# A nanobody on the helix and strands of elongation factor 1-beta

The surface this nanobody covers on elongation factor 1-beta, from a Euryarchaeota archaeon, centres on a helix that runs from charged side chains to small alanines. Beside it lie a short loop and strands offering exposed backbone and hydrophobic side chains.

The target sequence: MGSVAVTFRVMPDDPETDLERLKSRIRERLTGSLRDLREQPVAFGLTAILAVALVSDAEGGSDRLEETLAAIPGVGSVETIDVTLV

The starting nanobody: EVQLVESGGGLVQPGGSLRLSCAASGFTISKFVNSWVRQAPGKGLEWVATITPKFGITDYVDSVKGRFTISRDNAKKSLYLQMNSLRAEDTAVYYCAARNYRGSFLDPRAAYRGQGTLVTVSS

Backbone model:
Amino acid sequence: MGSVAVTFRVMPDDPETDLERLKSRIRERLTGSLRDLREQPVAFGLTAILAVALVSDAEGGSDRLEETLAAIPGVGSVETIDVTLV
Amino acid sequence: EVQLVESGGGLVQPGGSLRLSCAASGFTISKFVNSWVRQAPGKGLEWVATITPKFGITDYVDSVKGRFTISRDNAKKSLYLQMNSLRAEDTAVYYCAARNYRGSFLDPRAAYRGQGTLVTVSS
């Protein structure tokens, strides 16, 4: 039984969202799990945030982290885009 | 048709309590991120609290932490906001909202908001 690295794509709920504040909220909420956080330009001049987190298969999996991210003010959507066994 | 209808607002003195309700119809409220947002007179919308669908993860704006509690009753298709220790600054129209976080934020049918219920906190 190993850990899984999950990449989430997080879209802000507003194109004018302060991305640095949103990234700070993500770091705070995923303390201990988060391994990487970066911006990804997407269509229509929008910017997504890519969050890479380690998930233990014994602790509720990526679904719980998706909901943790979705609860953060300023988050519009959360999508799992990669799952890698580590 | 999807509807969200808020109720429970009213006039209350500082330090008092109110419980807001939000009745949902036309969709399964427990499959959405549910939130309360408010708009004070002359101000923009302010996010107040959120509860998530599967795990019930809650979060609150700092100004209401320890005083407000968001909850959901899936059997009654209802969202609640228990507001204790109310202050004049809590005066606002309160809206119940639901958002599908796995849909595109560009799809307007992925998010819904009710018509609001007025809370006035005054002596």

All structures and outcomes here are computed rather than measured. Numbering runs sequentially along each chain, not by an antibody scheme. Each trial mutates the baseline, meaning the best design so far, and is compared with it.

## CDR2 and CDR3 across the helix and strands

True or false: T52N/R99T binds less tightly than the starting design? True, it is predicted to bind far less tightly. Originally, binder T52 in CDR2 hydrogen-bonds to target E67 and rests against E67 and A71, while binder R99 in CDR3 hydrogen-bonds to the target backbone at A70, V75 and G76. The variant has no reliable modelled pose, and this trial cannot divide the blame.

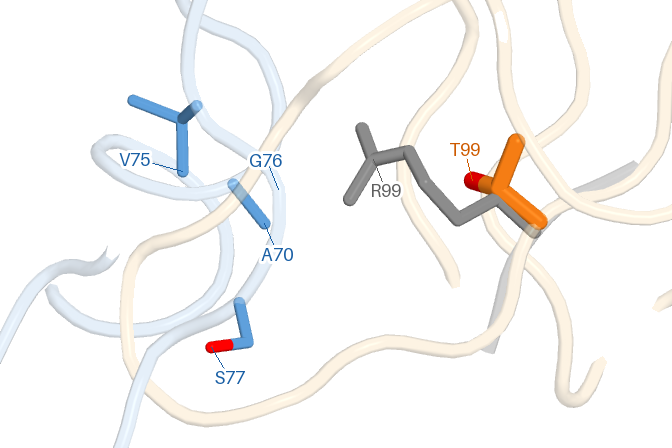
R99T laid onto the earlier pose, with the old side chain gray, the new one orange and target A70, V75, G76 and S77 blue. Here and below, any dashes link polar atoms that lie close in one sampled model; the text counts only contacts that most of the models share.

Does T50G improve binding? No, the prediction is a regression. Binder T50 in CDR2 sits against target A71, whereas glycine makes no lasting contact. Binder Y101 gains a contact with target E67, but that apparently cannot replace the lost packing.

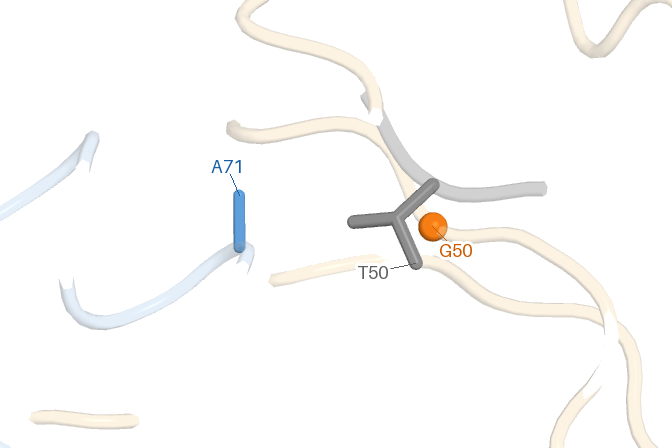
T50G beside target A71.

How does F105P rate as a change to binding? Beneficial, most likely, according to the prediction, and it joins the baseline. Binder F105 in CDR3 lies against target M11 and L46. Proline keeps only M11, and binder R99 loses its hydrogen bonds to the target backbone. These losses do not explain a gain, though proline may restrict the loop to a useful shape.

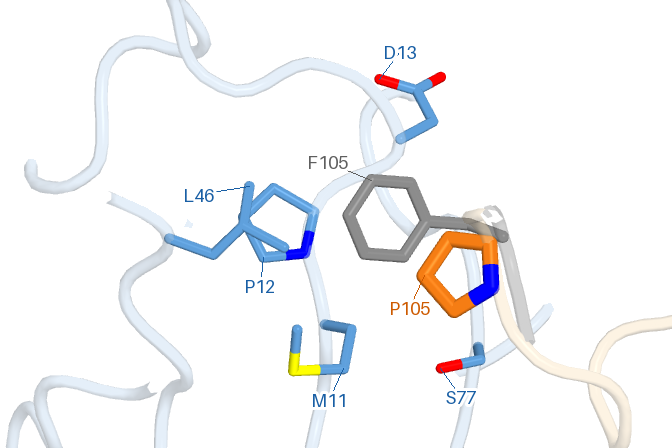
F105P with target M11, P12, D13, L46 and S77.

True or false: K54Y/R99M binds less tightly than the baseline? True, its computed binding is weaker. Tyrosine at binder position 54 keeps a backbone hydrogen bond to target E67 but gives up lysine's salt bridge with target D63. Methionine at 99 touches target G76, as arginine does. The lost charge pair is a plausible cause, but neither mutation is isolated.

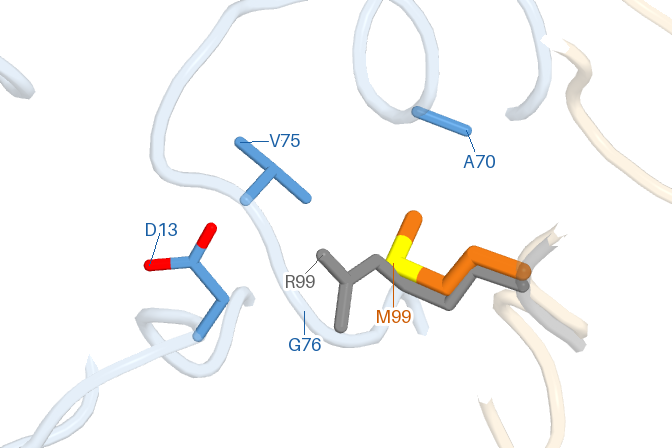
R99M with target D13, A70, V75 and G76.

Is I57L/R102N an improvement? No, predicted binding is neither better nor worse, so the baseline stays. Leucine at binder position 57 retains target E67 and T68 and also reaches R64. Asparagine at 102 loses the salt bridge with target E66 and only grazes V78, while binder Y101 gains contact with that glutamate. Gains and losses may cancel.

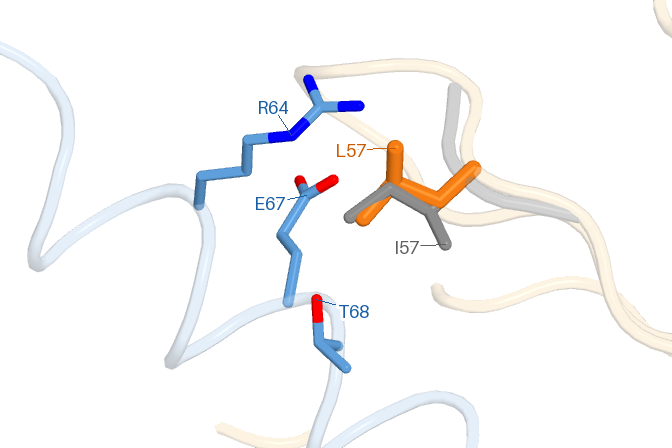
I57L with target R64, E67 and T68.

How should we rate F55S/R99H? Most likely very harmful, by the prediction. In the baseline, binder F55 covers target D63, R64 and E67, with a backbone hydrogen bond to E67, and binder R99 leans on target G76. The variant cannot be placed with confidence. Shorter side chains may cover less surface, but their separate effects are unknown.

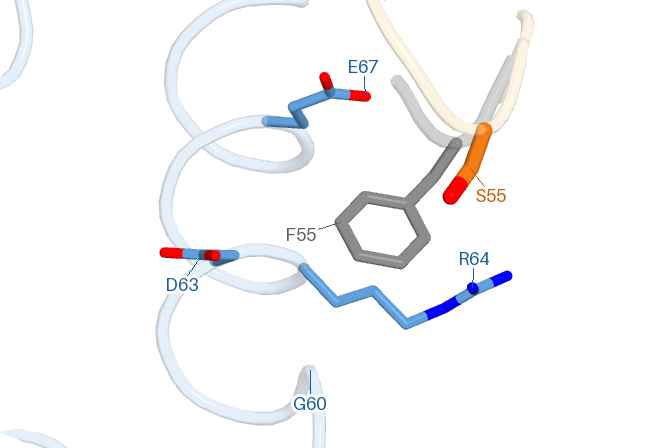
F55S laid onto the earlier pose, with target G60, D63, R64 and E67.

## CDR1 and the residues around target E67

True or false: I29F/N34T weakens binding? False, it is predicted to bind more tightly, and both mutations are carried forward. Neither of these binder CDR1 positions holds a steady contact with the target before or after, so contacts do not explain the result. One or both may help support the neighbouring loops.

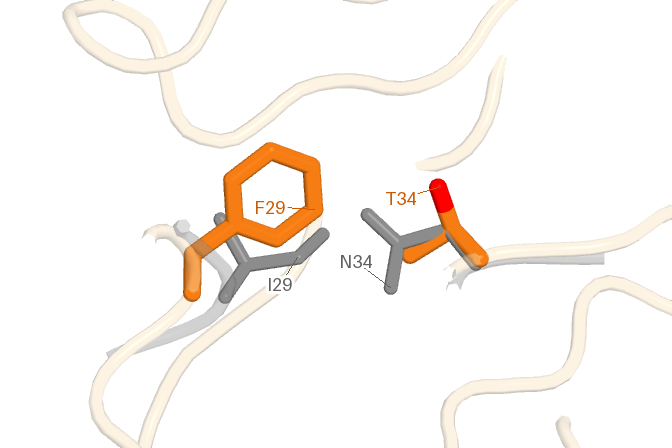
I29F/N34T, with no target residue close enough to be drawn.

Does T52K represent an improvement? No, it is a large predicted regression, with no dependable pose. Binder T52 fits against target E67 and A71 while hydrogen-bonding to the glutamate. Lysine might seem a natural partner for an acid, but it is probably too long for this spot.

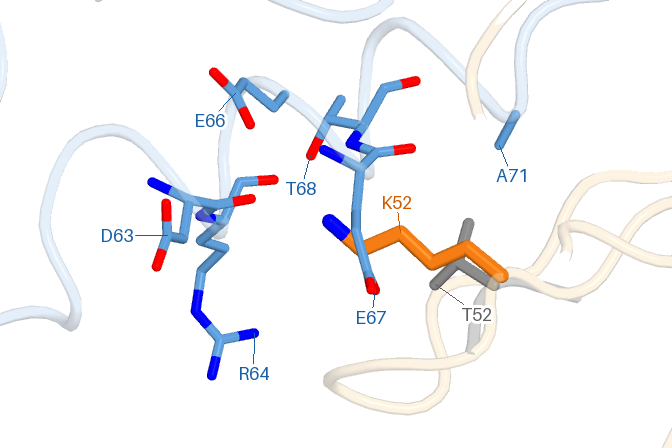
T52K laid onto the earlier pose, with target residues including E66, E67, T68 and A71.

How does T52N rate on its own? Very harmful to predicted binding, most likely, and again no trustworthy pose emerges. Asparagine can form hydrogen bonds, but it lacks threonine's compact pairing of hydroxyl and methyl groups. Together with lysine, it suggests that the fit against target E67 and A71 depends on shape as well as polarity.

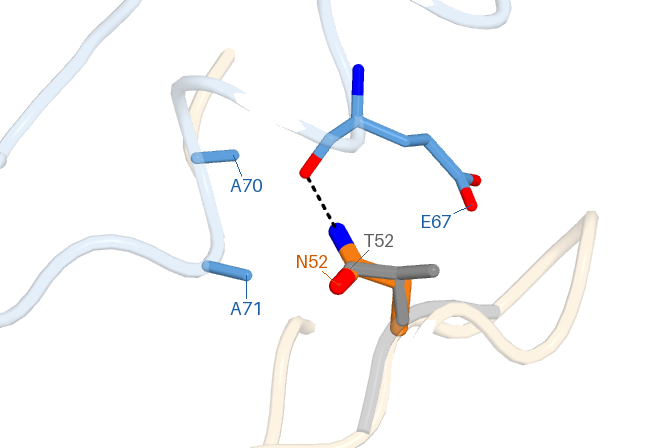
T52N with target E67, A70 and A71.

True or false: Y101H binds less tightly? False, modelled binding is roughly equal, and the baseline keeps tyrosine. Binder Y101 contacts target E67, A70 and V78, whereas histidine contacts E66 and A70 and hydrogen-bonds to E66. Both make a backbone-to-backbone hydrogen bond with target V78, which may be why either ring serves.

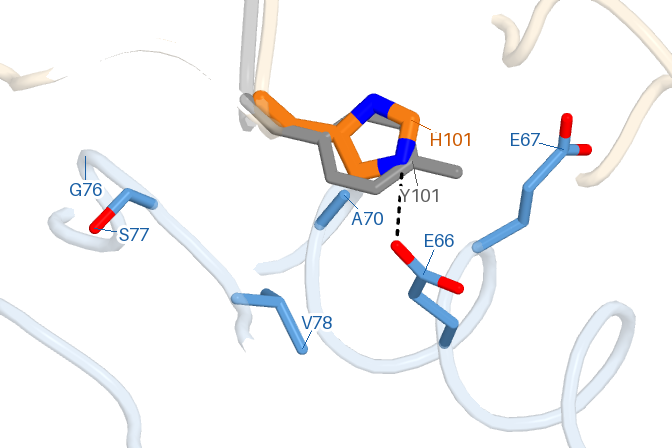
Y101H with target residues including E66, E67, A70 and V78.

Does P53L/F55V improve binding? No, the computed result is a large regression. Binder P53 rests on target E67, which leucine hardly reaches. Valine at 55 keeps phenylalanine's target partners, D63, R64 and E67, and its backbone hydrogen bond, while binder Y101 adds target E66. These modest shifts hardly explain so large a drop; altered CDR2 shape is one possibility.

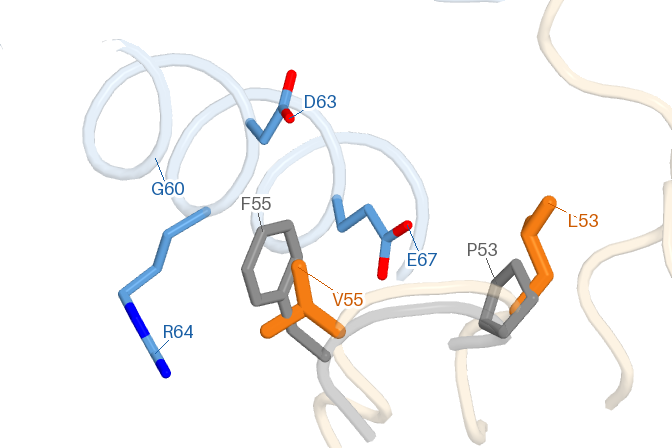
P53L/F55V with target G60, D63, R64 and E67.

What is the verdict on P53R? Most likely harmful, the prediction says. Despite its positive charge, the binder's new arginine only brushes target E67, where proline sits closely. Binder Y101 again picks up target E66. Both replacements at 53 loosen the same contact, suggesting that proline's ring holds this turn against the helix.

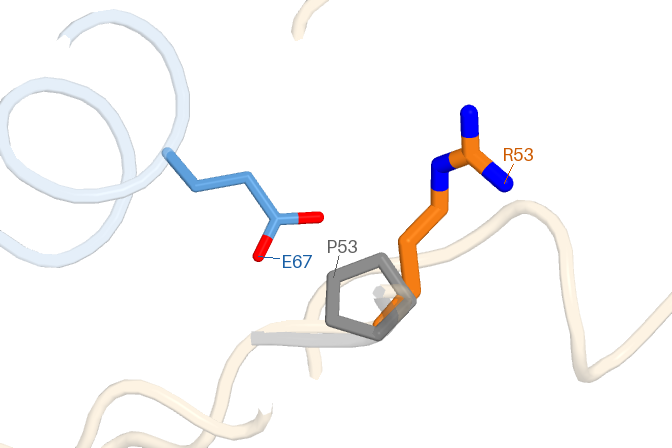
P53R beside target E67.

## Around target G76 and the charged end of the helix

True or false: N100H binds less tightly than the baseline? True, it is expected to bind less tightly. Binder N100 in CDR3 just skims target G76, and histidine has no persistent contact. So faint a contact explains little, and the effect may lie within the loop.

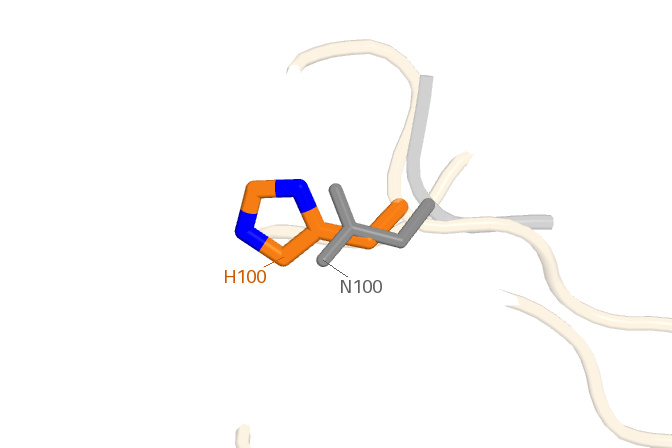
N100H, with no target residue near enough to be drawn.

Is F55R an improvement? No, it is a predicted regression. The binder's new arginine forms a salt bridge with target D63 in place of phenylalanine's packing there, keeping the R64 and E67 contacts and the backbone hydrogen bond. However, binder P53 loses target E67, and binder Y101 no longer packs against target V78. The charge pair seems to come at the expense of fit elsewhere.

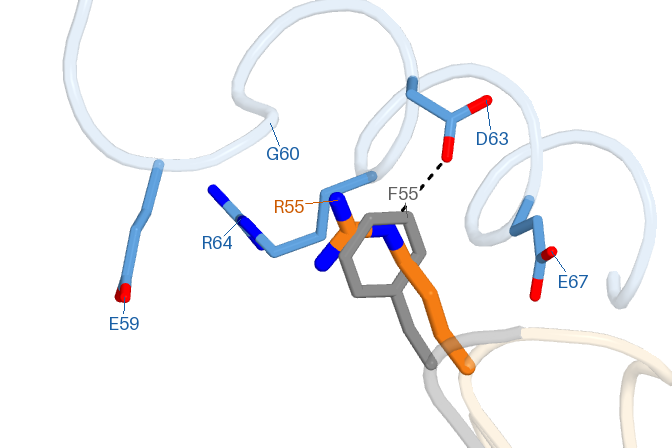
F55R with target E59, G60, D63, R64 and E67.

How does T52K/K54R rate? Most likely very harmful, as computed, with no credible pose. It replaces both the binder threonine bonded to target E67 and the lysine paired with target D63. Arginine preserves the charge at 54 but does not rescue T52K, which causes a large predicted loss alone.

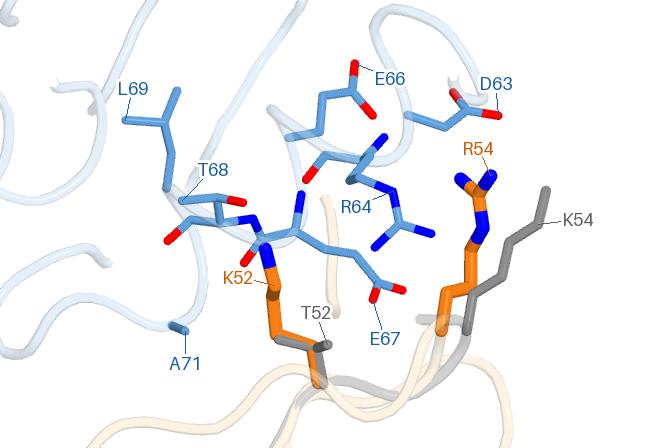
T52K/K54R laid onto the earlier pose, with target residues including D63, E67 and A71.

True or false: G103I weakens binding? False, predicted binding is tighter, and the mutation enters the baseline. Glycine and isoleucine at this binder CDR3 position both make only glancing contact with target G76 and S77, so the contacts offer no explanation. A branched side chain may limit the loop's flexibility.

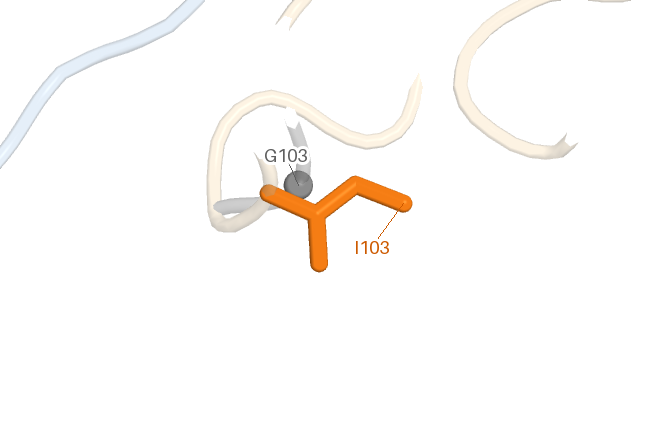
G103I, with no target residue close enough to be drawn.

Does F55T/I57V improve on the baseline? No, modelled binding is about the same, and the pair is not kept. Threonine at binder position 55 preserves the contacts with target D63, R64 and E67 and adds a hydrogen bond to E67. Valine at 57 trades target E67 and T68 for R64. Binder K54 and Y101 gain packing against target D63 and E66, respectively. In this combination, at least, position 55 need not be aromatic.

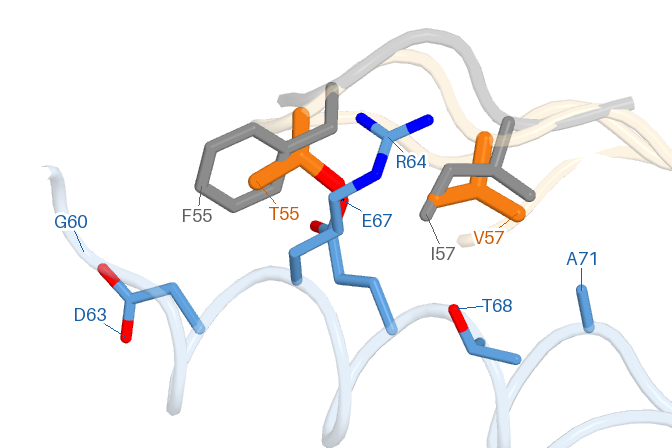
F55T/I57V with target residues including D63, R64, E67 and T68.

How does F55R/D59K rate as a change to binding? Very harmful, most likely: the prediction falls sharply and leaves the pose uncertain. In the baseline, binder F55 lies along the target helix and binder D59 forms a salt bridge with target R29. Lysine would face that arginine with a like charge, possibly compounding the cost of F55R, though D59K is not tested alone.

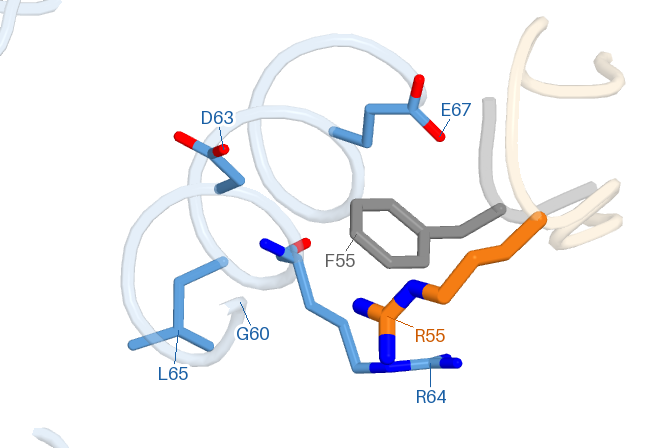
F55R laid onto the earlier pose, with target G60, D63, R64, L65 and E67.

## The whole interface

The best design carries I29F/N34T/G103I/F105P. It is predicted to bind far better than the start, and its interface is modelled with confidence.

Its sequence: EVQLVESGGGLVQPGGSLRLSCAASGFTFSKFVTSWVRQAPGKGLEWVATITPKFGITDYVDSVKGRFTISRDNAKKSLYLQMNSLRAEDTAVYYCAARNYRISPLDPRAAYRGQGTLVTVSS

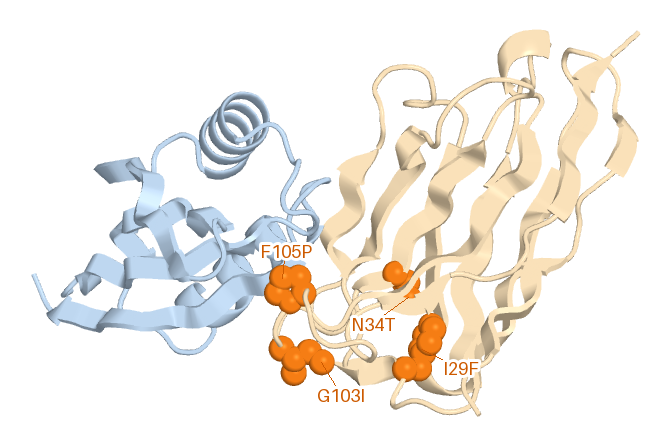
The final complex, with the target pale blue, the binder pale orange and side chains that differ from the start as orange spheres.

Along the target helix, the predictions favor a closely fitting CDR2: binder T50 against target A71, and binder T52 and P53 against target E67. Binder F55 and I57 cover the adjoining surface, where threonine and valine together do about as well. Complementary charges surround this core, with binder K54 facing target D63 and binder D59 facing target R29, though neither is tested alone. Binder framework residue W47, never varied, rests on target P73.

In CDR3, they favor tyrosine or histidine at 101, with its backbone bonded to target V78, along with asparagine at 100, isoleucine at 103 and proline at 105. Binder P105 meets target M11 and G76, binder L106 meets target L46, and binder R99 lies against target D13 and G76. The salt bridge from binder R102 to target E66 appears replaceable, at least alongside I57L. Away from the contact surface, binder F29 and T34 are favored as a pair.

The predictions argue against removing the binder's side chain at 50, enlarging it at 52, replacing the proline at 53, or adding positive charge to CDR2 merely because the target helix is acidic. On this surface, they favor charge pairing only where the shape also fits.